Mutations in an antibody Fv modelled against a bacterial DNA ligase

The starting design is an antibody Fv, a pair of heavy-chain and light-chain variable domains, that sits across a largely helical surface of a bacterial DNA ligase. The target sequence may represent only one domain of the enzyme.

Target: MNINDLGKELRRMYDDGKVRKEQVAMIHLFAIKYADEIIMQDEKQNRVFEQILRYAELNNSYKTELSKGLKLASYVEIKKDI

Starting design: VH: EVQLVESGGGLVKPGGSLKLSCTASGFTFSEESFSWVRQTPEKRLEWVAFILAENDNKYYPDTVKGRFTISRDNAENTLYLQMSSLKSEDTAIYYCARGKIFRRAYWGLGTTLTVSS VL: DIQMTQSPSSLSASLGGRVTITCKASQDIDGLLAWYQHKPGKGPRLLIHYAFLLEPGIPSRFSGSGSGRDYSFSISNLEPEDVATYYCLQLGQRMSFGAGTKLELK

Co-folded model of the target and the binder:
């Protein structure tokens, strides 16, 4: 997936979480699910996060939550398809 | 028991082509991501291909992009590396590995490619 | 691309001793670093991920630490089975390995 595709997917997961008030949790799950694709982008990690959020039309302050989610990928695996 | 067995290595002249195979058992093949990683004669490790689970997105370093293609056959539980336009710098032991790039815990024993005149 | 400088290139140590290997990244990699062991005739073995998290089944005499650009890997109470080459791997941007450290026993 390119960065535009990742941004669209983050938007989808974020919006899916709204009905359960889980928007930030879905940002974390996005970063866990797509950790390998995020790392494999040919760009600095901070720049990748900024571009993902721009395409997702989400506040740049969520960059911190993407970074936390990426680190969580070292601790957890996603059990359920999302 | 998880097993990964590489095959198809050999001696090839510069400019030649070769296809490596990695046959897998002991897990659900279609649910896993895979890598090809090589060890050069200088004992350096280099990743050369990565394929994601389910969506089959593929990644390559610039050194092999356009010359190497990773693929899988889920029906045969087999990972492939198609190599073309081979150079002497491609001489290495090639390993297949299972897992996300964070936790590639299962590796084969390798197959040797020699590119020489 | 992120370059990894691994030191030393080789070292020799006594059984029961302690060794430390370092890797320095050309950029901040925010702890996204792994350590691998490699023995001839075998595939690489993942020892540590996320700079300090031991893989299941890896003895606690292996440890990792560091942050930013600077990372360390240590083996305490060296055993004969620890004779190997050790590599760091950065995951901050794509993948690149350190040049490796060959560990031998005196």
């Amino acid at each position: 997936m390119n960065i535009n595709d990742l941004g669209k997917e983050l938007r989808r997961m974020y919006d899916d979480g709204k009905v359960r008030k889980e928007q930030v949790a879905m940002i974390h799950l996005f970063a866990i699910k797509y950790a390998d694709e995020i790392i494999m982008q040919d760009e600095k990690q901070n720049r990748v996060f900024e571009q993902i959020l721009r395409y997702a039309e989400l506040n740049n302050s969520y960059k911190t939550e993407l970074s936390k989610g990426l680190k969580l990928a070292s601790y957890v695996e996603i059990k359920k398809d999302i | 028991e998880v097993q990964l067995v590489e095959s198809g290595g050999g001696l090839v002249k510069p400019g030649g082509s070769l296809k490596l195979s990695c046959t897998a058992s002991g897990f659900t093949f279609s649910e896993e991501s895979f890598s090809w990683v090589r060890q050069t004669p200088e004992k350096r490790l280099e990743w050369v291909a990565f394929i994601l689970a389910e969506n089959d997105n593929k990644y390559y370093p610039d050194t092999v992009k356009g010359r190497f293609t990773i693929s899988r056959d889920n029906a045969e539980n087999t990972l492939y590396l198609q190599m073309s336009s081979l150079k002497s710098e491609d001489t290495a032991i090639y390993y297949c590995a299972r897992g996300k790039i964070f936790r590639r815990a299962y590796w084969g024993l390798g197959t040797t490619l020699t590119v020489s005149s | 691309d992120i370059q990894m400088t691994q030191s030393p290139s080789s070292l020799s140590a006594s059984l029961g001793g302690r060794v430390t290997i370092t890797c320095k990244a050309s950029q901040d990699i925010d702890g996204l670093l792994a350590w691998y062991q490699h023995k001839p005739g075998k595939g690489p073995r993942l020892l540590i991920h996320y700079a300090f998290l031991l893989e299941p089944g890896i003895p606690s005499r292996f440890s990792g630490s560091g942050s930013g650009r600077d990372y360390s890997f240590s083996i305490s109470n060296l055993e004969p089975e620890d004779v190997a080459t050790y590599y760091c791997l950065q995951l901050g941007q794509r993948m690149s390995f350190g040049a490796g450290t060959k560990l031998e026993l005196k």

Residues are numbered sequentially along each chain, not by an antibody convention. Heavy-chain CDR-H2 lies against target Asp36 and Glu37, and CDR-H3 reaches target Ile39, Met40 and Ala73. Light-chain CDR-L3 follows target residues 39 to 43, while CDR-L1 and CDR-L2 meet target Lys71, Ser74 and Tyr75. All structures and binding outcomes here are computed, not measured. Each step mutates the parent, meaning the best design up to that point.

Step 1. With threonine in place of heavy-chain Tyr59 and asparagine in place of light-chain Arg94, predicted binding suffers greatly. In the parent, Tyr59 hydrogen-bonds to target Glu37 and the Met1 backbone, Arg94 pairs its backbone with target Ile39, and both rest on target Met40. The variant cannot be placed reliably, so its contacts are unknown, though shorter side chains may leave Met40 poorly covered. The parent stays.

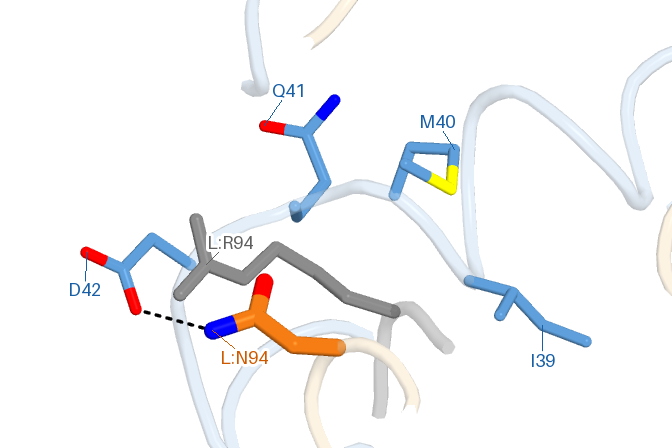
Asparagine in place of light-chain Arg94 near target Ile39, Met40 and Asp42, with the old side chain gray, the new one orange and target residues blue. Throughout, dashed lines are the polar contacts of just the one model drawn; only those that persist from model to model count as bonds in the text.

Step 2. The binder with leucine in place of heavy-chain Phe102 and glutamine in place of light-chain Gly92 should bind more tightly than the parent. Leu102 keeps the ring's contacts with target Ile39 and Ala73 but gives up Ala35. Where glycine only grazed target Gln45, Gln92 lies against it and hydrogen-bonds through both backbone and side chain. That pairing plausibly helps, although the mutations are not tested separately. Both carry forward.

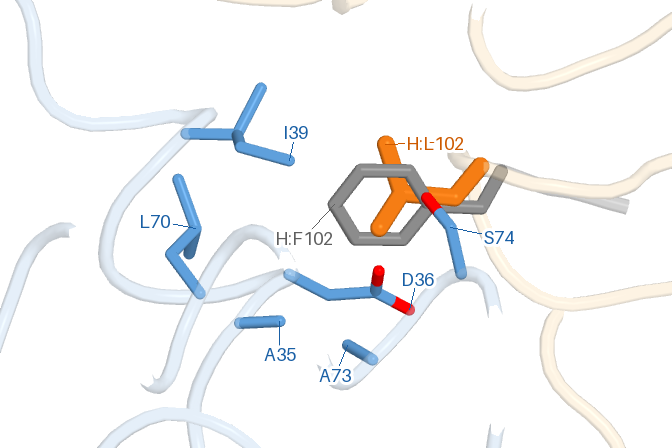
Leucine in place of heavy-chain Phe102 near target Ala35, Ile39, Leu70 and Ala73.

Step 3. Aspartate in place of heavy-chain Tyr59, isoleucine in place of heavy-chain Leu102 and phenylalanine in place of light-chain Tyr50 greatly weaken predicted binding. No dependable pose emerges. The original residues touch target Glu37 and Met40, Ile39 and Ala73, and Lys71, Ser74 and Tyr75, respectively. An aspartate beside target Glu37 could be repelled, but the cause remains uncertain. The parent stays.

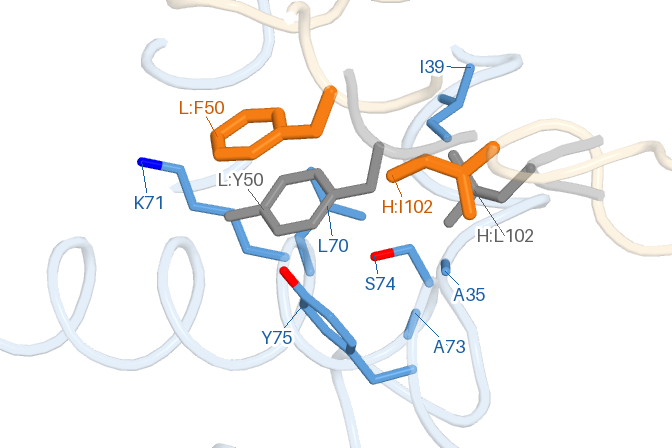
Isoleucine in place of heavy-chain Leu102 and phenylalanine in place of light-chain Tyr50, near target Ile39, Lys71, Ala73 and Tyr75.

Step 4. Methionine in place of heavy-chain Lys100, glutamate in place of light-chain Gln27 and arginine in place of light-chain Phe52 prove inconsequential in the prediction. Position 100 still only brushes target Asp36. Glu27 turns a marginal contact into a salt bridge with target Lys44, and Arg52 turns another into a hydrogen bond with target Tyr75. Such peripheral bonds may gain little over bonding to water. None is kept.

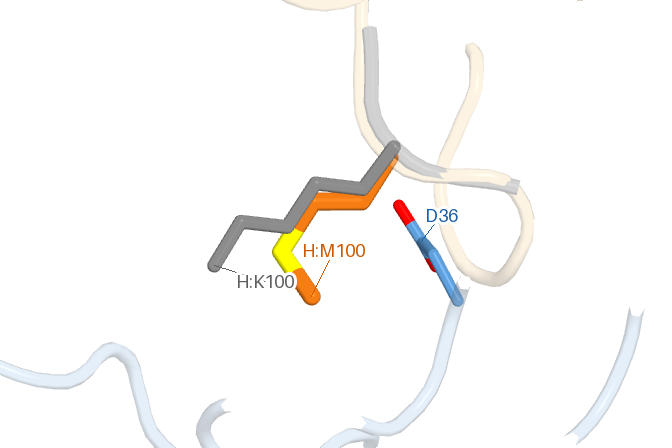
Methionine in place of heavy-chain Lys100 beside target Asp36.

Step 5. With serine in place of heavy-chain Asn57, methionine in place of heavy-chain Gly99 and lysine in place of light-chain Tyr50, predicted affinity goes up. Ser57 preserves the hydrogen bond to target Glu37 and adds one to the target Met1 backbone. Met99 grazes target Asp36, where glycine had no lasting contact. Lys50 still meets target Ser74 and Tyr75 but loses Lys71. Elsewhere, heavy-chain Glu31 gains a salt bridge with target Lys80. The added polar contacts may contribute, and all three mutations enter the parent.

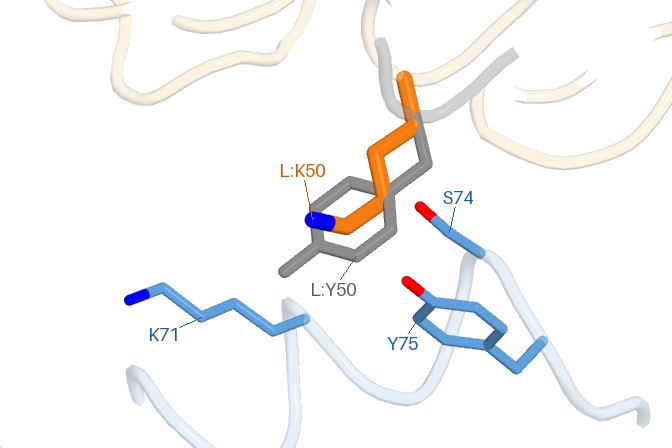
Lysine in place of light-chain Tyr50 near target Lys71, Ser74 and Tyr75.

Step 6. With glycine in place of heavy-chain Ser33, proline in place of heavy-chain Leu102 and valine in place of light-chain Leu91, predicted binding suffers. Position 33 loses its faint contact with target Asp36, while position 91 remains marginal at target Ile39. Pro102 touches target Ala73 and Ser74 but lacks leucine's reach to Ile39 and Leu70, probably leaving this hydrophobic patch underfilled. The parent stays.

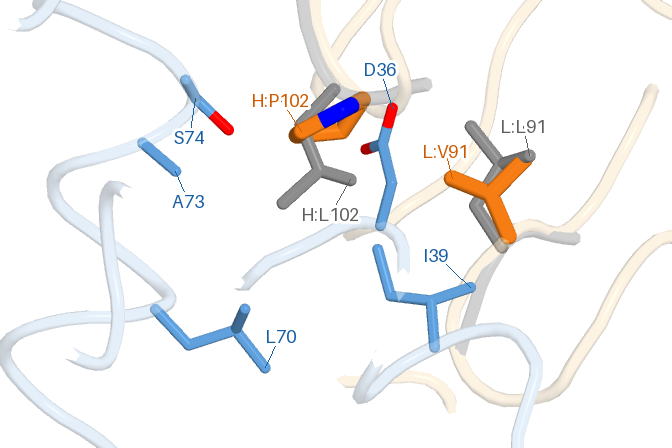
Proline in place of heavy-chain Leu102 and valine in place of light-chain Leu91, near target Ile39, Leu70 and Ala73.

Step 7. The binder with leucine in place of heavy-chain Ile101, phenylalanine in place of light-chain Leu32 and leucine in place of light-chain Met95 should bind more tightly than the parent. Leu101 retains the backbone hydrogen bond to target Asp36 and the packing against Asp36, Ile39 and Met40. Leu95 likewise stays on target Met40. Phe32 settles against target Leu70 and Lys71, whereas leucine only skimmed Gln45 and Leu70. Added nonpolar contact is a plausible explanation, though not an isolated one. All three carry forward.

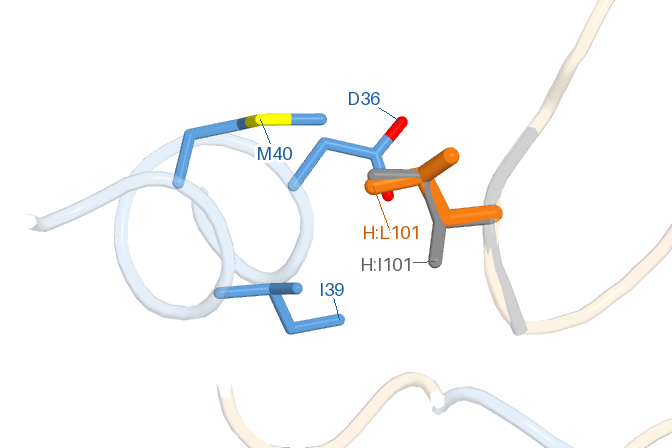
Leucine in place of heavy-chain Ile101 near target Asp36, Ile39 and Met40.

Step 8. Arginine in place of heavy-chain Lys100 and asparagine in place of light-chain Gln92 leave predicted binding about as it is. Position 100 stays on the fringe of target Asp36. Asn92 keeps both the packing and the backbone hydrogen bond with target Gln45, suggesting that either amide fits here. The parent stays.

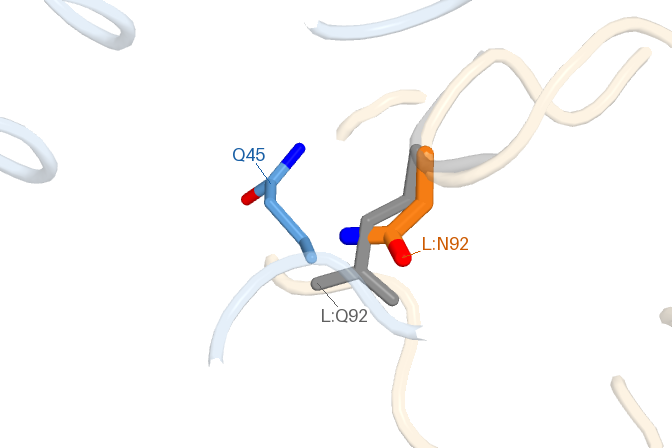
Asparagine in place of light-chain Gln92 beside target Gln45.

Step 9. Phenylalanine in place of heavy-chain Leu52, asparagine in place of light-chain Asp30 and tyrosine in place of light-chain Arg94 are together computed to make little difference. Phe52 spreads from target Glu37 onto Tyr34 and Asp36, while Asn30 forfeits the salt bridge with target Lys71. Tyr94 keeps the backbone pairing with target Ile39 and the packing against Met40 and Asp42, trading a hydrogen bond to the Met40 backbone for one to Asp42. Gains and losses may cancel. None is kept.

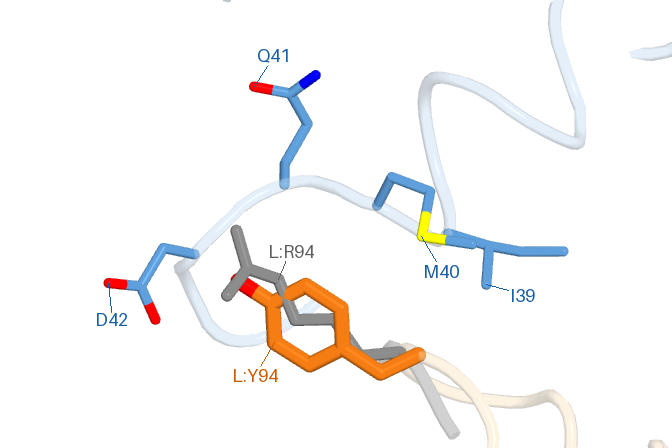
Tyrosine in place of light-chain Arg94 near target Ile39, Met40 and Asp42.

Step 10. With phenylalanine in place of heavy-chain Ser57, phenylalanine in place of heavy-chain Arg104 and glutamate in place of light-chain Asp30, predicted affinity goes down. Phe57 cannot make serine's hydrogen bonds to target Met1 and Glu37. Phe104 abandons a salt bridge with target Glu77, and Glu30 touches target Lys71 without the former salt bridge. Losing several polar pairings at once probably accounts for the decline. The parent stays.

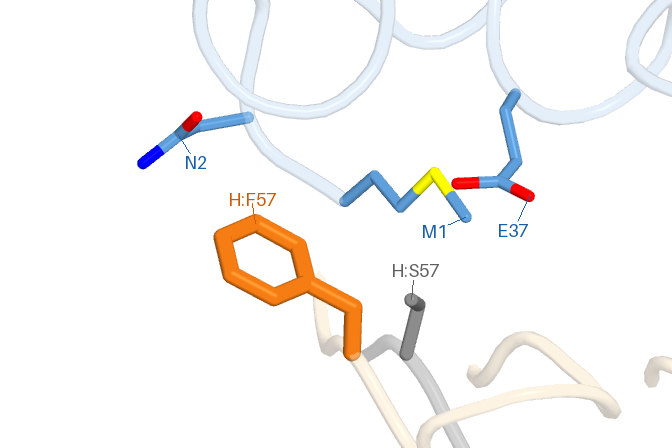
Phenylalanine in place of heavy-chain Ser57 near target Met1, Asn2 and Glu37.

Step 11. With isoleucine in place of heavy-chain Tyr59 and threonine in place of light-chain Arg94, predicted binding suffers. Ile59 still meets target Met40 but cannot supply tyrosine's hydrogen bonds to Met1, Glu37 and Gln41. Thr94 retains the backbone pairing with target Ile39 and its packing, losing the bond to the Met40 backbone. Nonpolar contact alone seems not to replace these bonds. The parent stays.

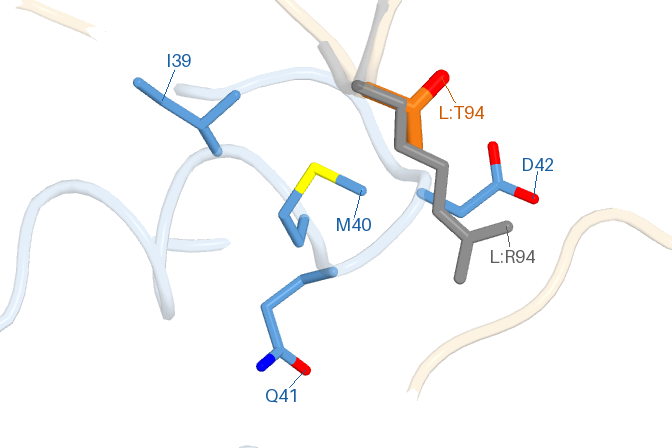
Threonine in place of light-chain Arg94 near target Ile39, Met40 and Asp42.

Step 12. The binder with alanine in place of heavy-chain Leu101 and aspartate in place of light-chain Phe52 should bind less tightly than the parent. The pose shifts, and Ala101 only skims target Asp36, Ala73 and Ser74, losing the backbone hydrogen bond and the packing against Ile39 and Met40. Asp52 drops a faint contact with target Tyr75. A methyl group is probably too small to seat CDR-H3. The parent stays.

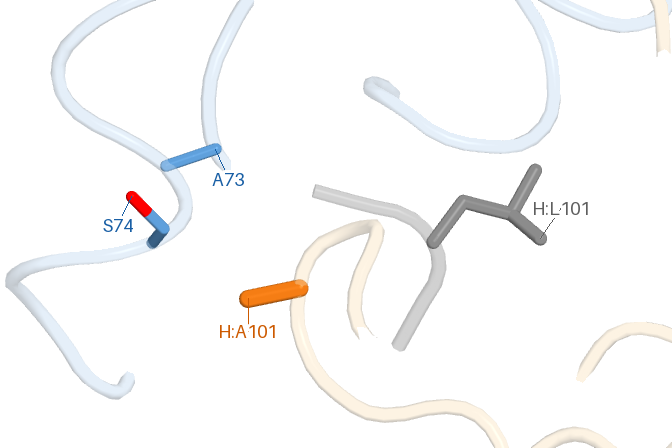
Alanine in place of heavy-chain Leu101 near target Ala73 and Ser74, with the old binder overlaid on the new pose.

Step 13. Arginine in place of heavy-chain Leu101 and leucine in place of light-chain Gln93 greatly weaken predicted binding. Leu93 rests on target Glu43 as glutamine did. Arg101 leaves target Ile39 and Met40 and makes only glancing contacts, while heavy-chain Leu102 comes away from target Leu70 and Ala73. A long, charged side chain appears ill suited to this nonpolar site, despite the acid nearby. The parent stays.

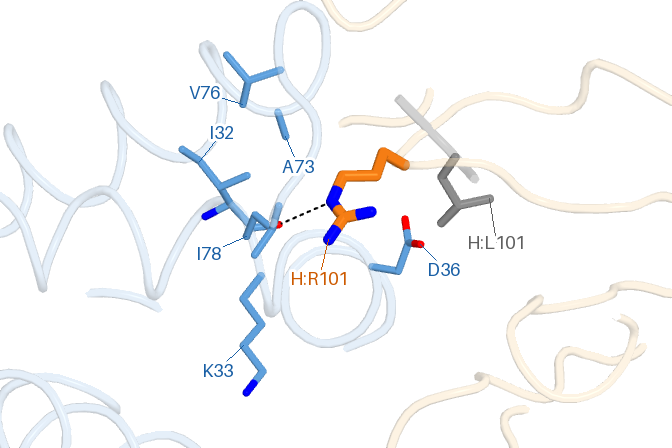
Arginine in place of heavy-chain Leu101 near target Ile32, Asp36, Ala73, Val76 and Ile78, with the old binder overlaid on the new pose.

Step 14. Threonine in place of heavy-chain Leu101, serine in place of light-chain Lys50 and asparagine in place of light-chain Phe52 come out detrimental in the prediction. Ser50 hydrogen-bonds to target Ser74, which lysine simply lay against, and Asn52 drifts from target Tyr75. Thr101 keeps only a trace of contact with target Asp36. Like alanine and arginine, it fails to hold target Ile39 and Met40, suggesting a need for both bulk and hydrophobicity. The parent stays.

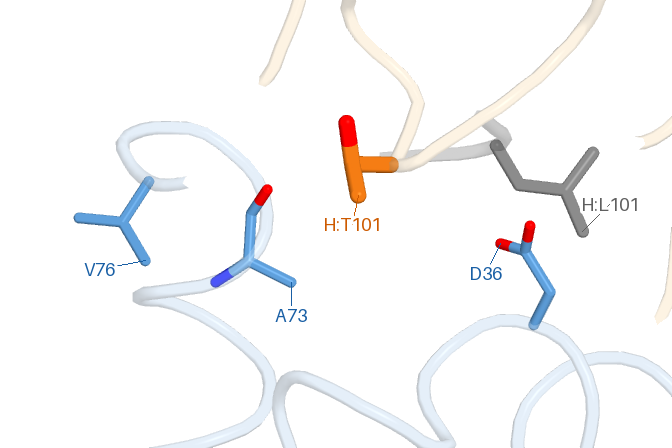
Threonine in place of heavy-chain Leu101 near target Asp36, Ala73 and Val76, with the old binder overlaid on the new pose.

Step 15. With tryptophan in place of heavy-chain Leu102, lysine in place of heavy-chain Arg104 and proline in place of light-chain Asp30, predicted affinity falls steeply. Trp102 keeps target Ile39 and Ala73 and adds Ala35 and Ser74, but loses Leu70. The salt bridges from position 104 to target Glu77 and from position 30 to target Lys71 both disappear. Crowding by the indole may compound these losses, but the effects cannot be separated. The parent stays.

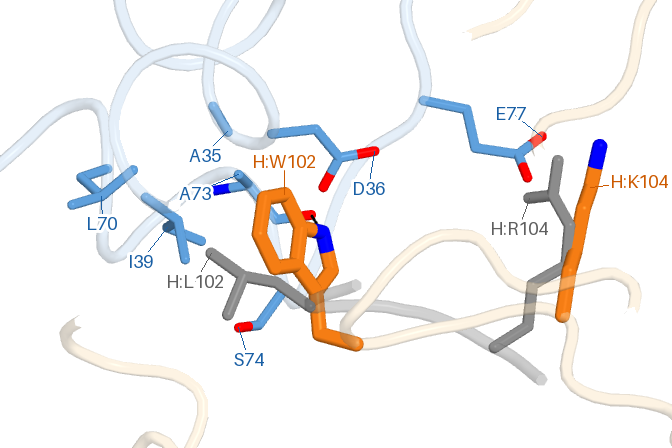
Tryptophan in place of heavy-chain Leu102 and lysine in place of heavy-chain Arg104, near target Ile39, Leu70, Ala73 and Glu77.

Step 16. With glutamine in place of heavy-chain Tyr59 and arginine in place of heavy-chain Lys100, predicted binding suffers. Arg100 now forms a salt bridge with target Asp36, while Gln59 keeps only the contact with target Met40 and loses the bonds to Met1, Glu37 and Gln41. Because Arg100 is tolerated in step 8, losing tyrosine is the likelier cause. The parent stays.

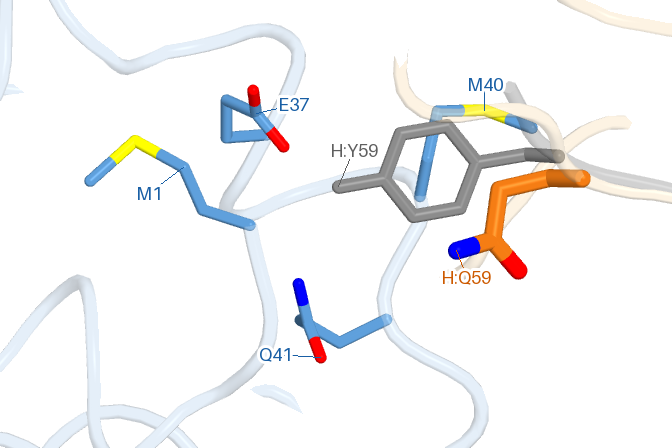
Glutamine in place of heavy-chain Tyr59 near target Met1, Glu37, Met40 and Gln41.

Step 17. The binder with aspartate in place of heavy-chain Asn55, aspartate in place of heavy-chain Lys100 and glycine in place of light-chain Arg94 should bind far less tightly than the parent. Asp55 gains a bond to the target Met1 backbone but now faces Glu37, its former hydrogen-bond partner, with a like charge. Asp100 sits near target Asp36 and Glu77. Gly94 retains only the backbone pairing with target Ile39. Repulsion and lost packing probably combine, and the parent stays.

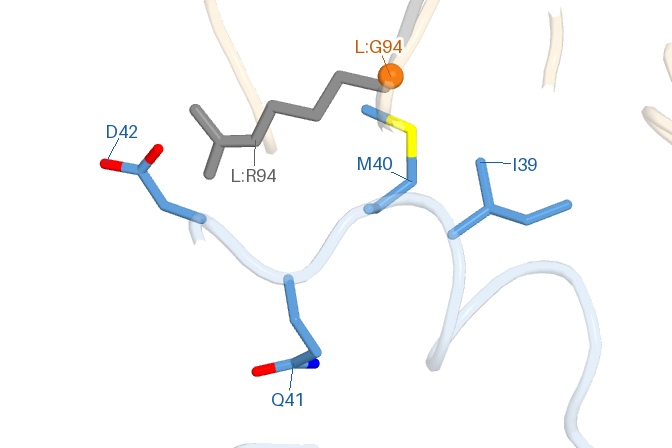
Glycine in place of light-chain Arg94 near target Ile39, Met40 and Asp42.

The best design overall is the one from step 7, which has a confidently modelled interface and is predicted to bind far better than the start. It carries heavy-chain Ser57, Met99, Leu101 and Leu102, and light-chain Phe32, Lys50, Gln92 and Leu95.

Final design: VH: EVQLVESGGGLVKPGGSLKLSCTASGFTFSEESFSWVRQTPEKRLEWVAFILAENDSKYYPDTVKGRFTISRDNAENTLYLQMSSLKSEDTAIYYCARMKLLRRAYWGLGTTLTVSS VL: DIQMTQSPSSLSASLGGRVTITCKASQDIDGFLAWYQHKPGKGPRLLIHKAFLLEPGIPSRFSGSGSGRDYSFSISNLEPEDVATYYCLQLQQRLSFGAGTKLELK

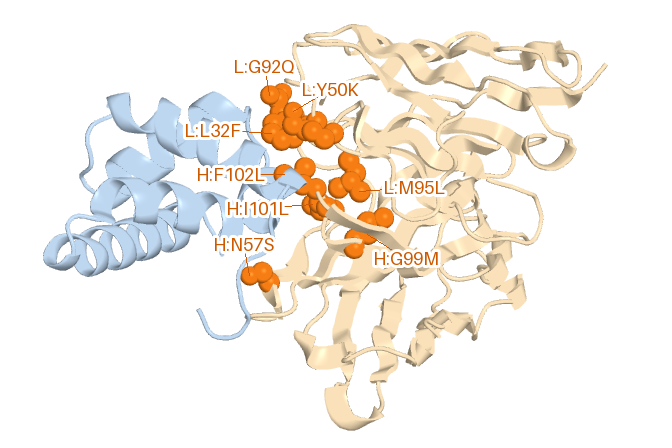
The final complex, with the target pale blue, the binder pale orange and side chains that differ from the start as orange spheres.

The predictions favor a binder that covers target Ile39, Met40, Leu70 and Ala73 with well-fitted nonpolar side chains. That means leucine or isoleucine at heavy-chain 101, leucine at heavy-chain 102 and phenylalanine at light-chain 32, with the caveat that every mutation is tested alongside others. Heavy-chain 59 appears to need tyrosine, which both covers target Met40 and hydrogen-bonds to Glu37, since every variant replacing it fares worse. Light-chain 94 pairs its backbone with target Ile39 and seems best served by a large side chain, arginine or tyrosine.

Around this center, the predictions favor small neutral hydrogen-bond donors at heavy-chain 55 and 57 for target Glu37, an amide at light-chain 92 for target Gln45, and arginine at heavy-chain 104 for target Glu77. Aspartate at light-chain 30 complements target Lys71, though one variant loses it without net cost. They disfavor small or charged residues at heavy-chain 101, proline or tryptophan at heavy-chain 102, and acids facing target Asp36, Glu37 or Glu77. Extra polar bonds at the rim offer no assured gain.